Interviewer: The target is L-dopachrome isomerase from Hydra vulgaris: MPCLRIETNVSKESFNQEKMANELLEAIAKSMGKPIEYCMVVIVPDTLIFTGVDKTGKLPSVNASLMSIGCLGLKENKKLVAVLYPIIQKYLGVNEGLCYIQFKDVPSKDLSYKNMTFHDILG

The starting nanobody is: QVQLVESGGALVQPGGSLRLSCAASGFTISLFLMRWYRQAPGKEREWVAGMNPFNGYTSYEDSVKGRFTISRDDARNTVYLQMNSLKPEDTAVYYCNVLTVKGYWGQGTQVTVSS

The two are predicted to dock like this:
Amino acid sequence: MPCLRIETNVSKESFNQEKMANELLEAIAKSMGKPIEYCMVVIVPDTLIFTGVDKTGKLPSVNASLMSIGCLGLKENKKLVAVLYPIIQKYLGVNEGLCYIQFKDVPSKDLSYKNMTFHDILG
Amino acid sequence: QVQLVESGGALVQPGGSLRLSCAASGFTISLFLMRWYRQAPGKEREWVAGMNPFNGYTSYEDSVKGRFTISRDDARNTVYLQMNSLKPEDTAVYYCNVLTVKGYWGQGTQVTVSS
Repeated sequence: MPCLRIETNVSKESFNQEKMANELLEAIAKSMGKPIEYCMVVIVPDTLIFTGVDKTGKLPSVNASLMSIGCLGLKENKKLVAVLYPIIQKYLGVNEGLCYIQFKDVPSKDLSYKNMTFHDILG
Repeated sequence: QVQLVESGGALVQPGGSLRLSCAASGFTISLFLMRWYRQAPGKEREWVAGMNPFNGYTSYEDSVKGRFTISRDDARNTVYLQMNSLKPEDTAVYYCNVLTVKGYWGQGTQVTVSS
């Protein structure tokens, strides 16, 4: 159940959000070996982001997280980095040093779908 | 103050080539995503090509891939679009764009591909 959430200070009018989201959905599904219908991408533009190197919030920046039940780990996350960063940079122009992606492997008991936990669905 | 000035638009025959220029001032082009867009009559403005900050990696819309090349000259603070094997469907006003946290546009240059 991969869900990628991307928060960025880049304005929503400045890039094609639908194309970005669809490219990310395809990349996640392919890299993680999950059916695309179980993947989700959330893009939150126009978000205030300050960093220690940009206290004006004027450099393109990304705070992202990818949550999944399994299919994460050192090898898997390195593969995901290699596919996600080029797509994010293509659309948002963010410098690699201003783009953070957190990876969260969650137990099936900690995620719900269809009014159930995934523990009930997956066992 | 960010300024972008496009030039080099012309009337060319199908199969011809053209190089567009985008002179930038008020910022350093290598620090930001530089993009080319185009707008044909009666259509929405569409993305054509982009060049990433620093590493200079390029990306292209599918219909121009292999025919168009984005490049930059950091010393002149100028971005180029080399357009080869031009087709009538490439006819449009071409716009240069820089993405900081928001987009800034040039005035555009007209490219017409016609017999």

Designer: Every structure and binding outcome here comes from prediction, and nothing has been measured.

Interviewer: Numbering sequentially along each chain, the first trial makes the binder changes F32Y, L33D, F54I and T100K. What do the original residues touch?

Designer: On the target, F32 rests on L59 and P60, L33 on G93 and F54 on N95, while T100 grazes V10 and P60. The calculation strongly disfavors the variant and finds no reliable pose. Burying aspartate against the backbone at G93 could be costly, though any of the four may contribute.

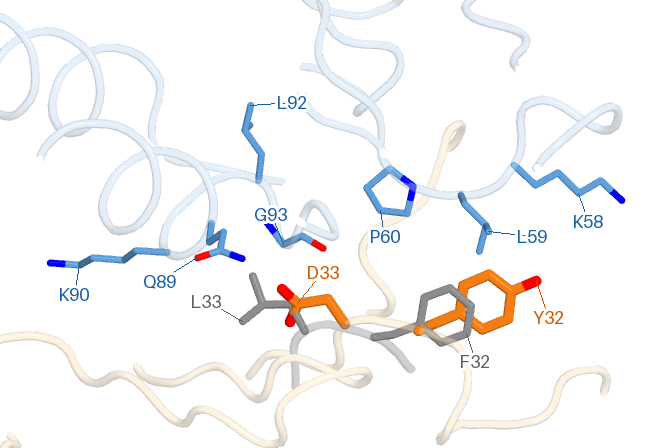
L33D and F32Y near target L59, P60 and G93, with old side chains gray, new ones orange and target residues blue. Dashes in these pictures mark polar contacts in a single prediction; the text counts only contacts that most of the models share.

Interviewer: What about F32V, N52K, F54L and S59I? In CDR2, N52 brushes target Q89 and K90, and S59 lies against K90.

Designer: This is far less likely to bind, by the model, and its placement is uncertain. Valine may fall short of target L59 and P60, and the new lysine may repel K90.

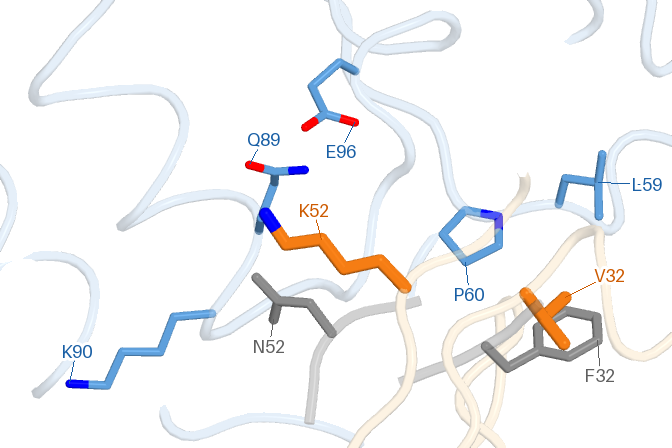
N52K and F32V near target L59, P60, Q89 and K90.

Interviewer: In CDR3, T100F and V101L? V101 sits against target N9 and K58 and shares a backbone hydrogen bond with S11.

Designer: The modelled interaction is about as strong as before, so the start remains the running best. L101 keeps those contacts and adds target P60, which F100 only skims. Binder N52 settles against Q89, but F32 loses P60, so gains and losses may cancel.

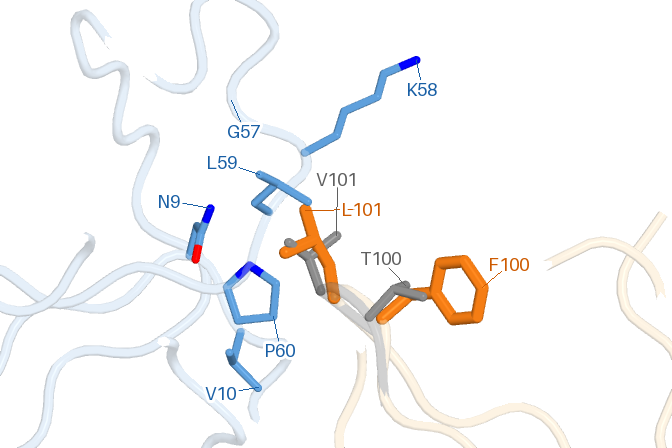
V101L and T100F near target N9, K58 and P60.

Interviewer: L33E and P53G replace two residues that lean on target G93. What happens?

Designer: They are expected to reduce affinity sharply, and no dependable complex emerges. Target glycine exposes backbone for nonpolar neighbors to cover. Glutamate probably brings an awkward charge there, while removing proline loosens CDR2.

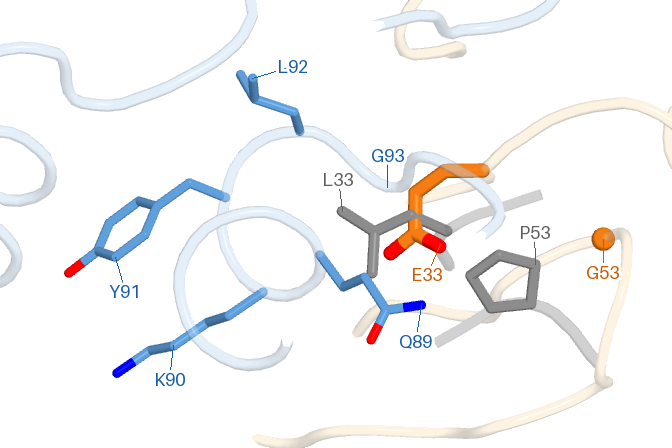
L33E and P53G near target G93.

Interviewer: And L99H with V101L? L99 nestles against target V10 and L92.

Designer: The modelled interaction gets much weaker, with no trustworthy pose. V101L was tolerated alongside T100F, so suspicion falls on the polar histidine facing two hydrophobic side chains.

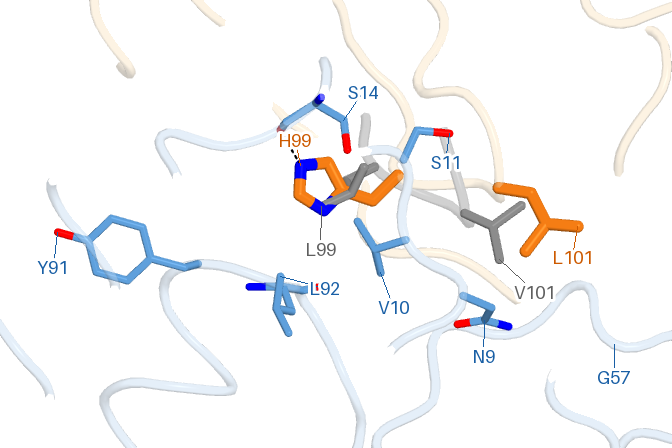
V101L and L99H near target N9, V10 and L92.

Interviewer: Take R35Y and K102L. R35 hydrogen-bonds to the backbone of target S14, and K102 lightly touches S11 and S14.

Designer: The pair is heavily disfavored by the calculation, which cannot place the binder with confidence. Tyrosine may be unable to reproduce the bond made by arginine's long, flexible side chain.

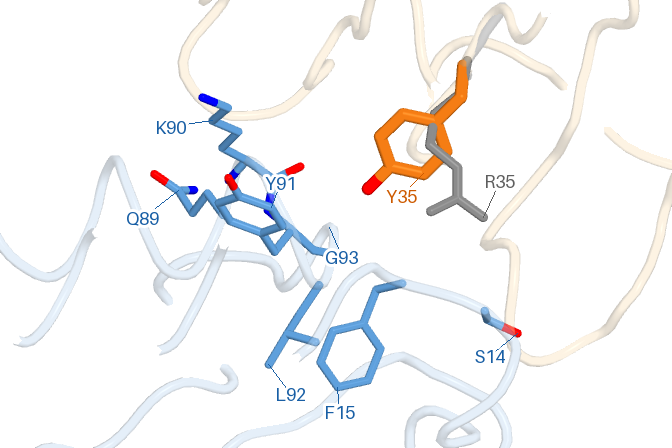
R35Y, laid onto the earlier pose, near target S14 and F15.

Interviewer: How about L33M, at target G93, and N52Q, at the edge of Q89 and K90?

Designer: By the model, binding is less likely and the pose is unsettled. Both changes preserve the general chemistry, so shape may matter here.

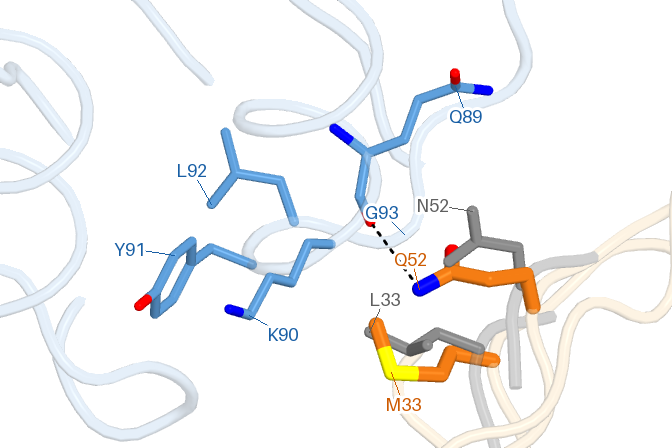
L33M and N52Q near target Q89, K90 and G93.

Interviewer: L33P with G103M? L33 covers target G93, and G103 makes a backbone hydrogen bond to S14.

Designer: A large loss of affinity is expected, without a credible pose. Proline could distort the strand leaving CDR1, and methionine could crowd target S14.

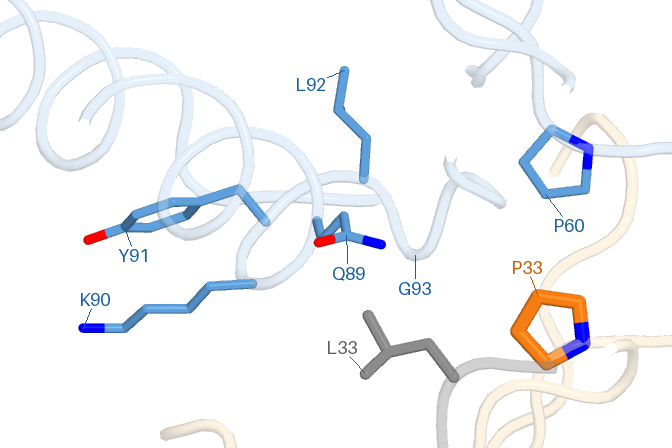
L33P near target L92 and G93.

Interviewer: Suppose L33F and R35S replace the contacts with target G93 and S14.

Designer: The modelled interaction weakens greatly and the binding position is unresolved. Phenylalanine may be too bulky and serine too short.

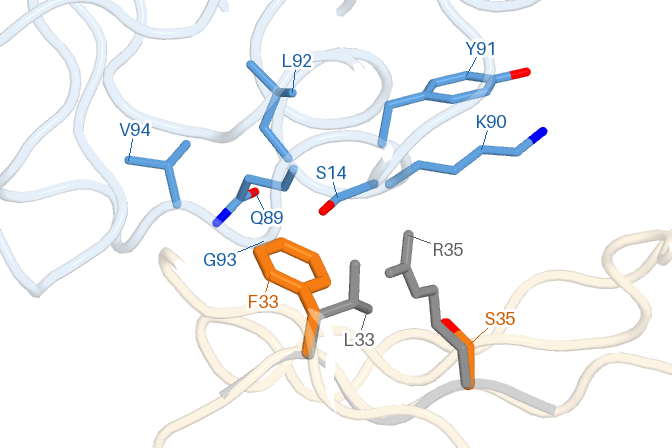
L33F and R35S, laid onto the earlier pose, near target S14 and G93.

Interviewer: Now I29V, L31I, F54G and N55G. I29 and L31 have no lasting target contact, F54 lies on target N95, and N55 grazes Q89 and E96.

Designer: The calculation disfavors them and offers no firm pose. Adjacent glycines might make CDR2 too mobile, or the CDR1 changes might reshape that loop.

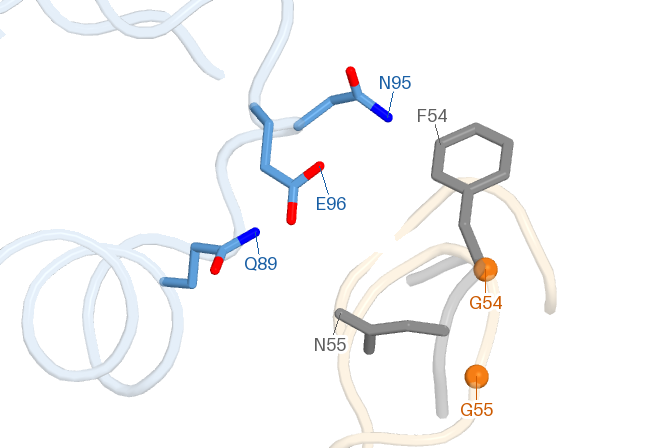
F54G and N55G near target Q89, N95 and E96.

Interviewer: What of F32V, at target L59 and P60, with K102S, beside S11 and S14?

Designer: Binding becomes much less likely, by the model, with no convincing arrangement. Both variants containing F32V fare badly, which suggests the ring matters, though neither isolates it.

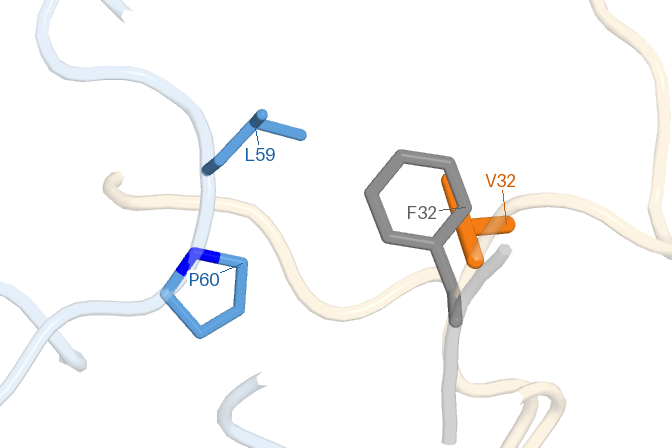
F32V near target L59 and P60.

Interviewer: Consider M34L, F54G, L99F and K102P. M34 has no steady contact. The others meet target N95, V10 and L92, and the fringe of S11 and S14, respectively.

Designer: They are expected to reduce affinity greatly, and the pose is unreliable. Phenylalanine may overfill leucine's space, and proline may bend CDR3.

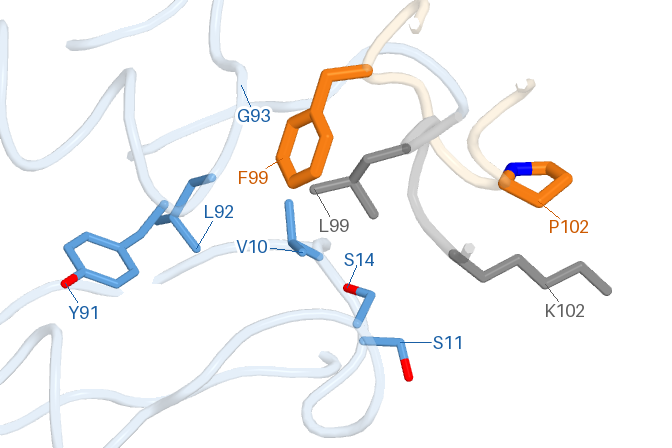
L99F and K102P near target V10, S11, S14 and L92.

Interviewer: V101I and G103A each add one carbon. V101 meets target N9, K58 and S11, and G103 bonds to S14. What is predicted?

Designer: The modelled interaction gets stronger, and this becomes the running best. I101 keeps valine's contacts, including the backbone bond. A103 presses against target S14 in place of the hydrogen bond, while binder F32 loses P60. A snugger fit along this target loop may explain the gain.

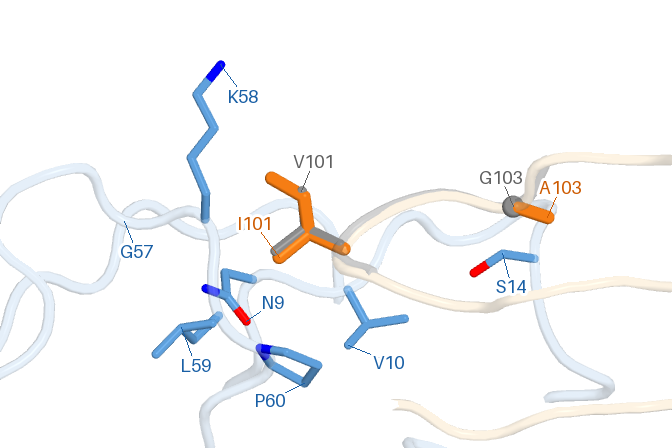
V101I and G103A near target N9, S14 and K58.

Interviewer: On that design come N52V and S59T. N52 now rests on target Q89, and S59 on K90.

Designer: The calculation favors the pair, and both are carried forward. The partners on the target helix stay the same. Small branched side chains probably fit well against the hydrocarbon stems of glutamine and lysine.

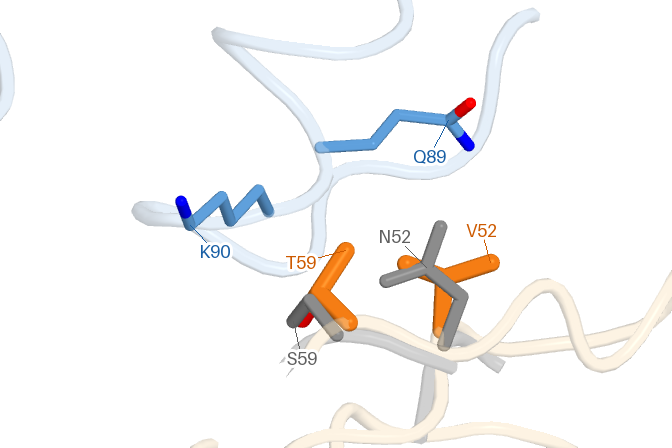
N52V and S59T near target Q89 and K90.

Interviewer: What about F54I, at target N95, with I101P, at N9, K58 and S11?

Designer: This is less likely to bind than the running best, by the model. I54 hardly reaches N95, while P101 adds target L59, P60 and another hydrogen bond to S11. The contacts don't readily explain the decline, though proline might strain CDR3.

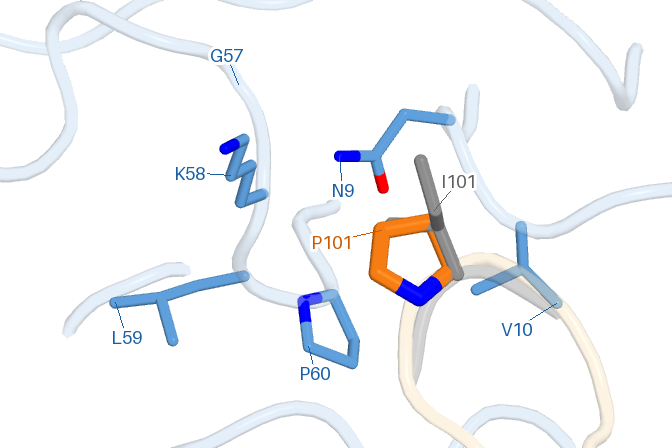
I101P near target N9, K58, L59 and P60.

Interviewer: And P53N, F54Y, T100A and I101Y? P53 covers target G93, F54 meets N95, T100 skims V10, K58 and P60, and I101 holds N9, K58 and S11.

Designer: Affinity is expected to fall steeply. N53 scarcely touches G93, while Y54 and A100 keep the old contacts. Y101 adds a backbone bond to target K58, and A103 one to S14. Losing proline's rigidity and its cover of G93 may outweigh those bonds.

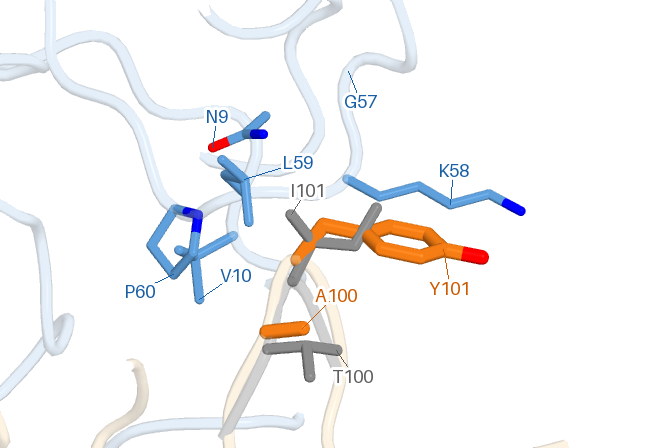
I101Y and T100A near target N9, V10, K58 and P60.

Interviewer: Then F54G, N55T, Y57K and T100R. F54 lies on target N95, N55 grazes E96, Y57 has no steady partner, and T100 skims V10, K58 and P60.

Designer: The set is expected to enhance affinity and becomes the running best. G54 and T55 make no lasting contact, K57 brushes target P86, and R100 brushes V10 and P60. Those contacts don't account for the gain. F54G also appeared in two disfavored variants, so its effect may depend on the accompanying changes.

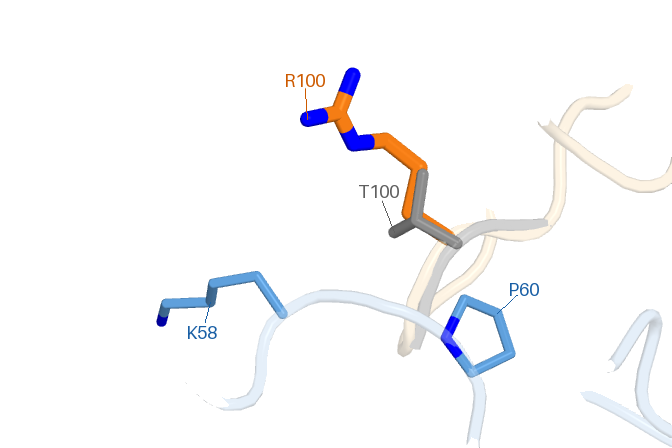
T100R near target K58 and P60.

Interviewer: What follows from R35L and K57M? R35 still bonds to the backbone of target S14, and K57 just reaches P86.

Designer: The modelled interaction becomes far weaker, with no secure pose. Leucine's side chain cannot form that bond. Every variant replacing R35 fares badly, although each has a second change.

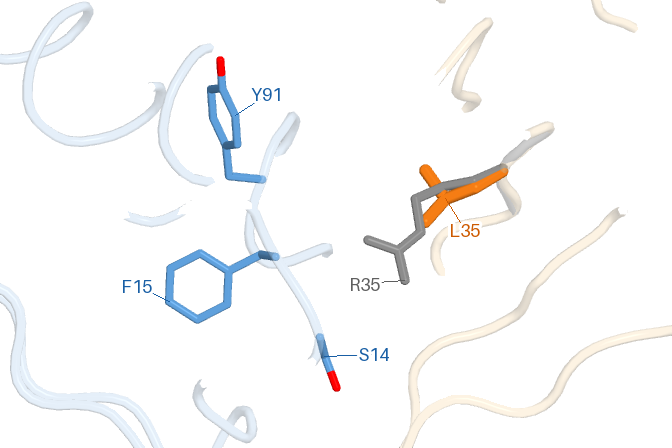
R35L, laid onto the earlier pose, near target S14, F15 and Y91.

Interviewer: Which design is best overall?

Designer: The one carrying N52V, F54G, N55T, Y57K, S59T, T100R, V101I and G103A. It has a confidently predicted interface and is far more likely to bind than the start, by the model: QVQLVESGGALVQPGGSLRLSCAASGFTISLFLMRWYRQAPGKEREWVAGMVPGTGKTTYEDSVKGRFTISRDDARNTVYLQMNSLKPEDTAVYYCNVLRIKAYWGQGTQVTVSS

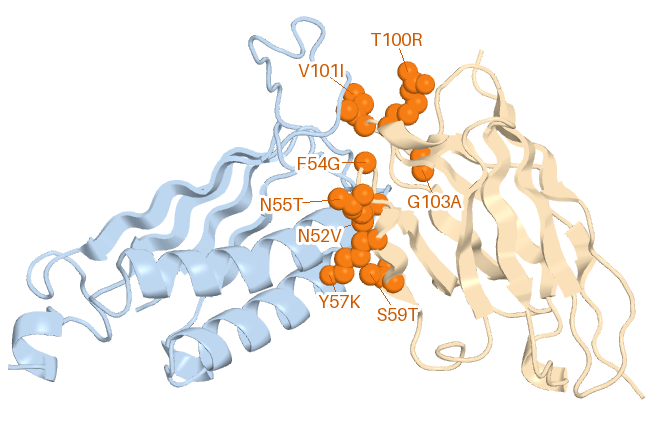
The final complex, with the target pale blue, the binder pale orange and changed side chains as orange spheres.

Interviewer: So what does this target want from a binder?

Designer: The predictions favor a largely nonpolar face with hydrogen bonds to the target loop containing S11 and S14. Binder F32 lays a ring on target L59 and P60, L33 and P53 cover G93, and L99 fits against V10 and L92. R35 reaches the backbone of S14, a small A103 sits beside that serine, and an aliphatic I101 meets N9 and K58 while bonding to the backbone of S11. Along the target helix, compact V52 suits Q89, and T59 joins framework W47 at K90. The contact with target N95 appears dispensable.

The calculation disfavors variants that replace R35, shrink F32, remove P53, or give positions 33 and 99 charge, polarity or extra bulk. Those are inferences from combined changes. Extra contacts alone are no assurance of stronger predicted binding.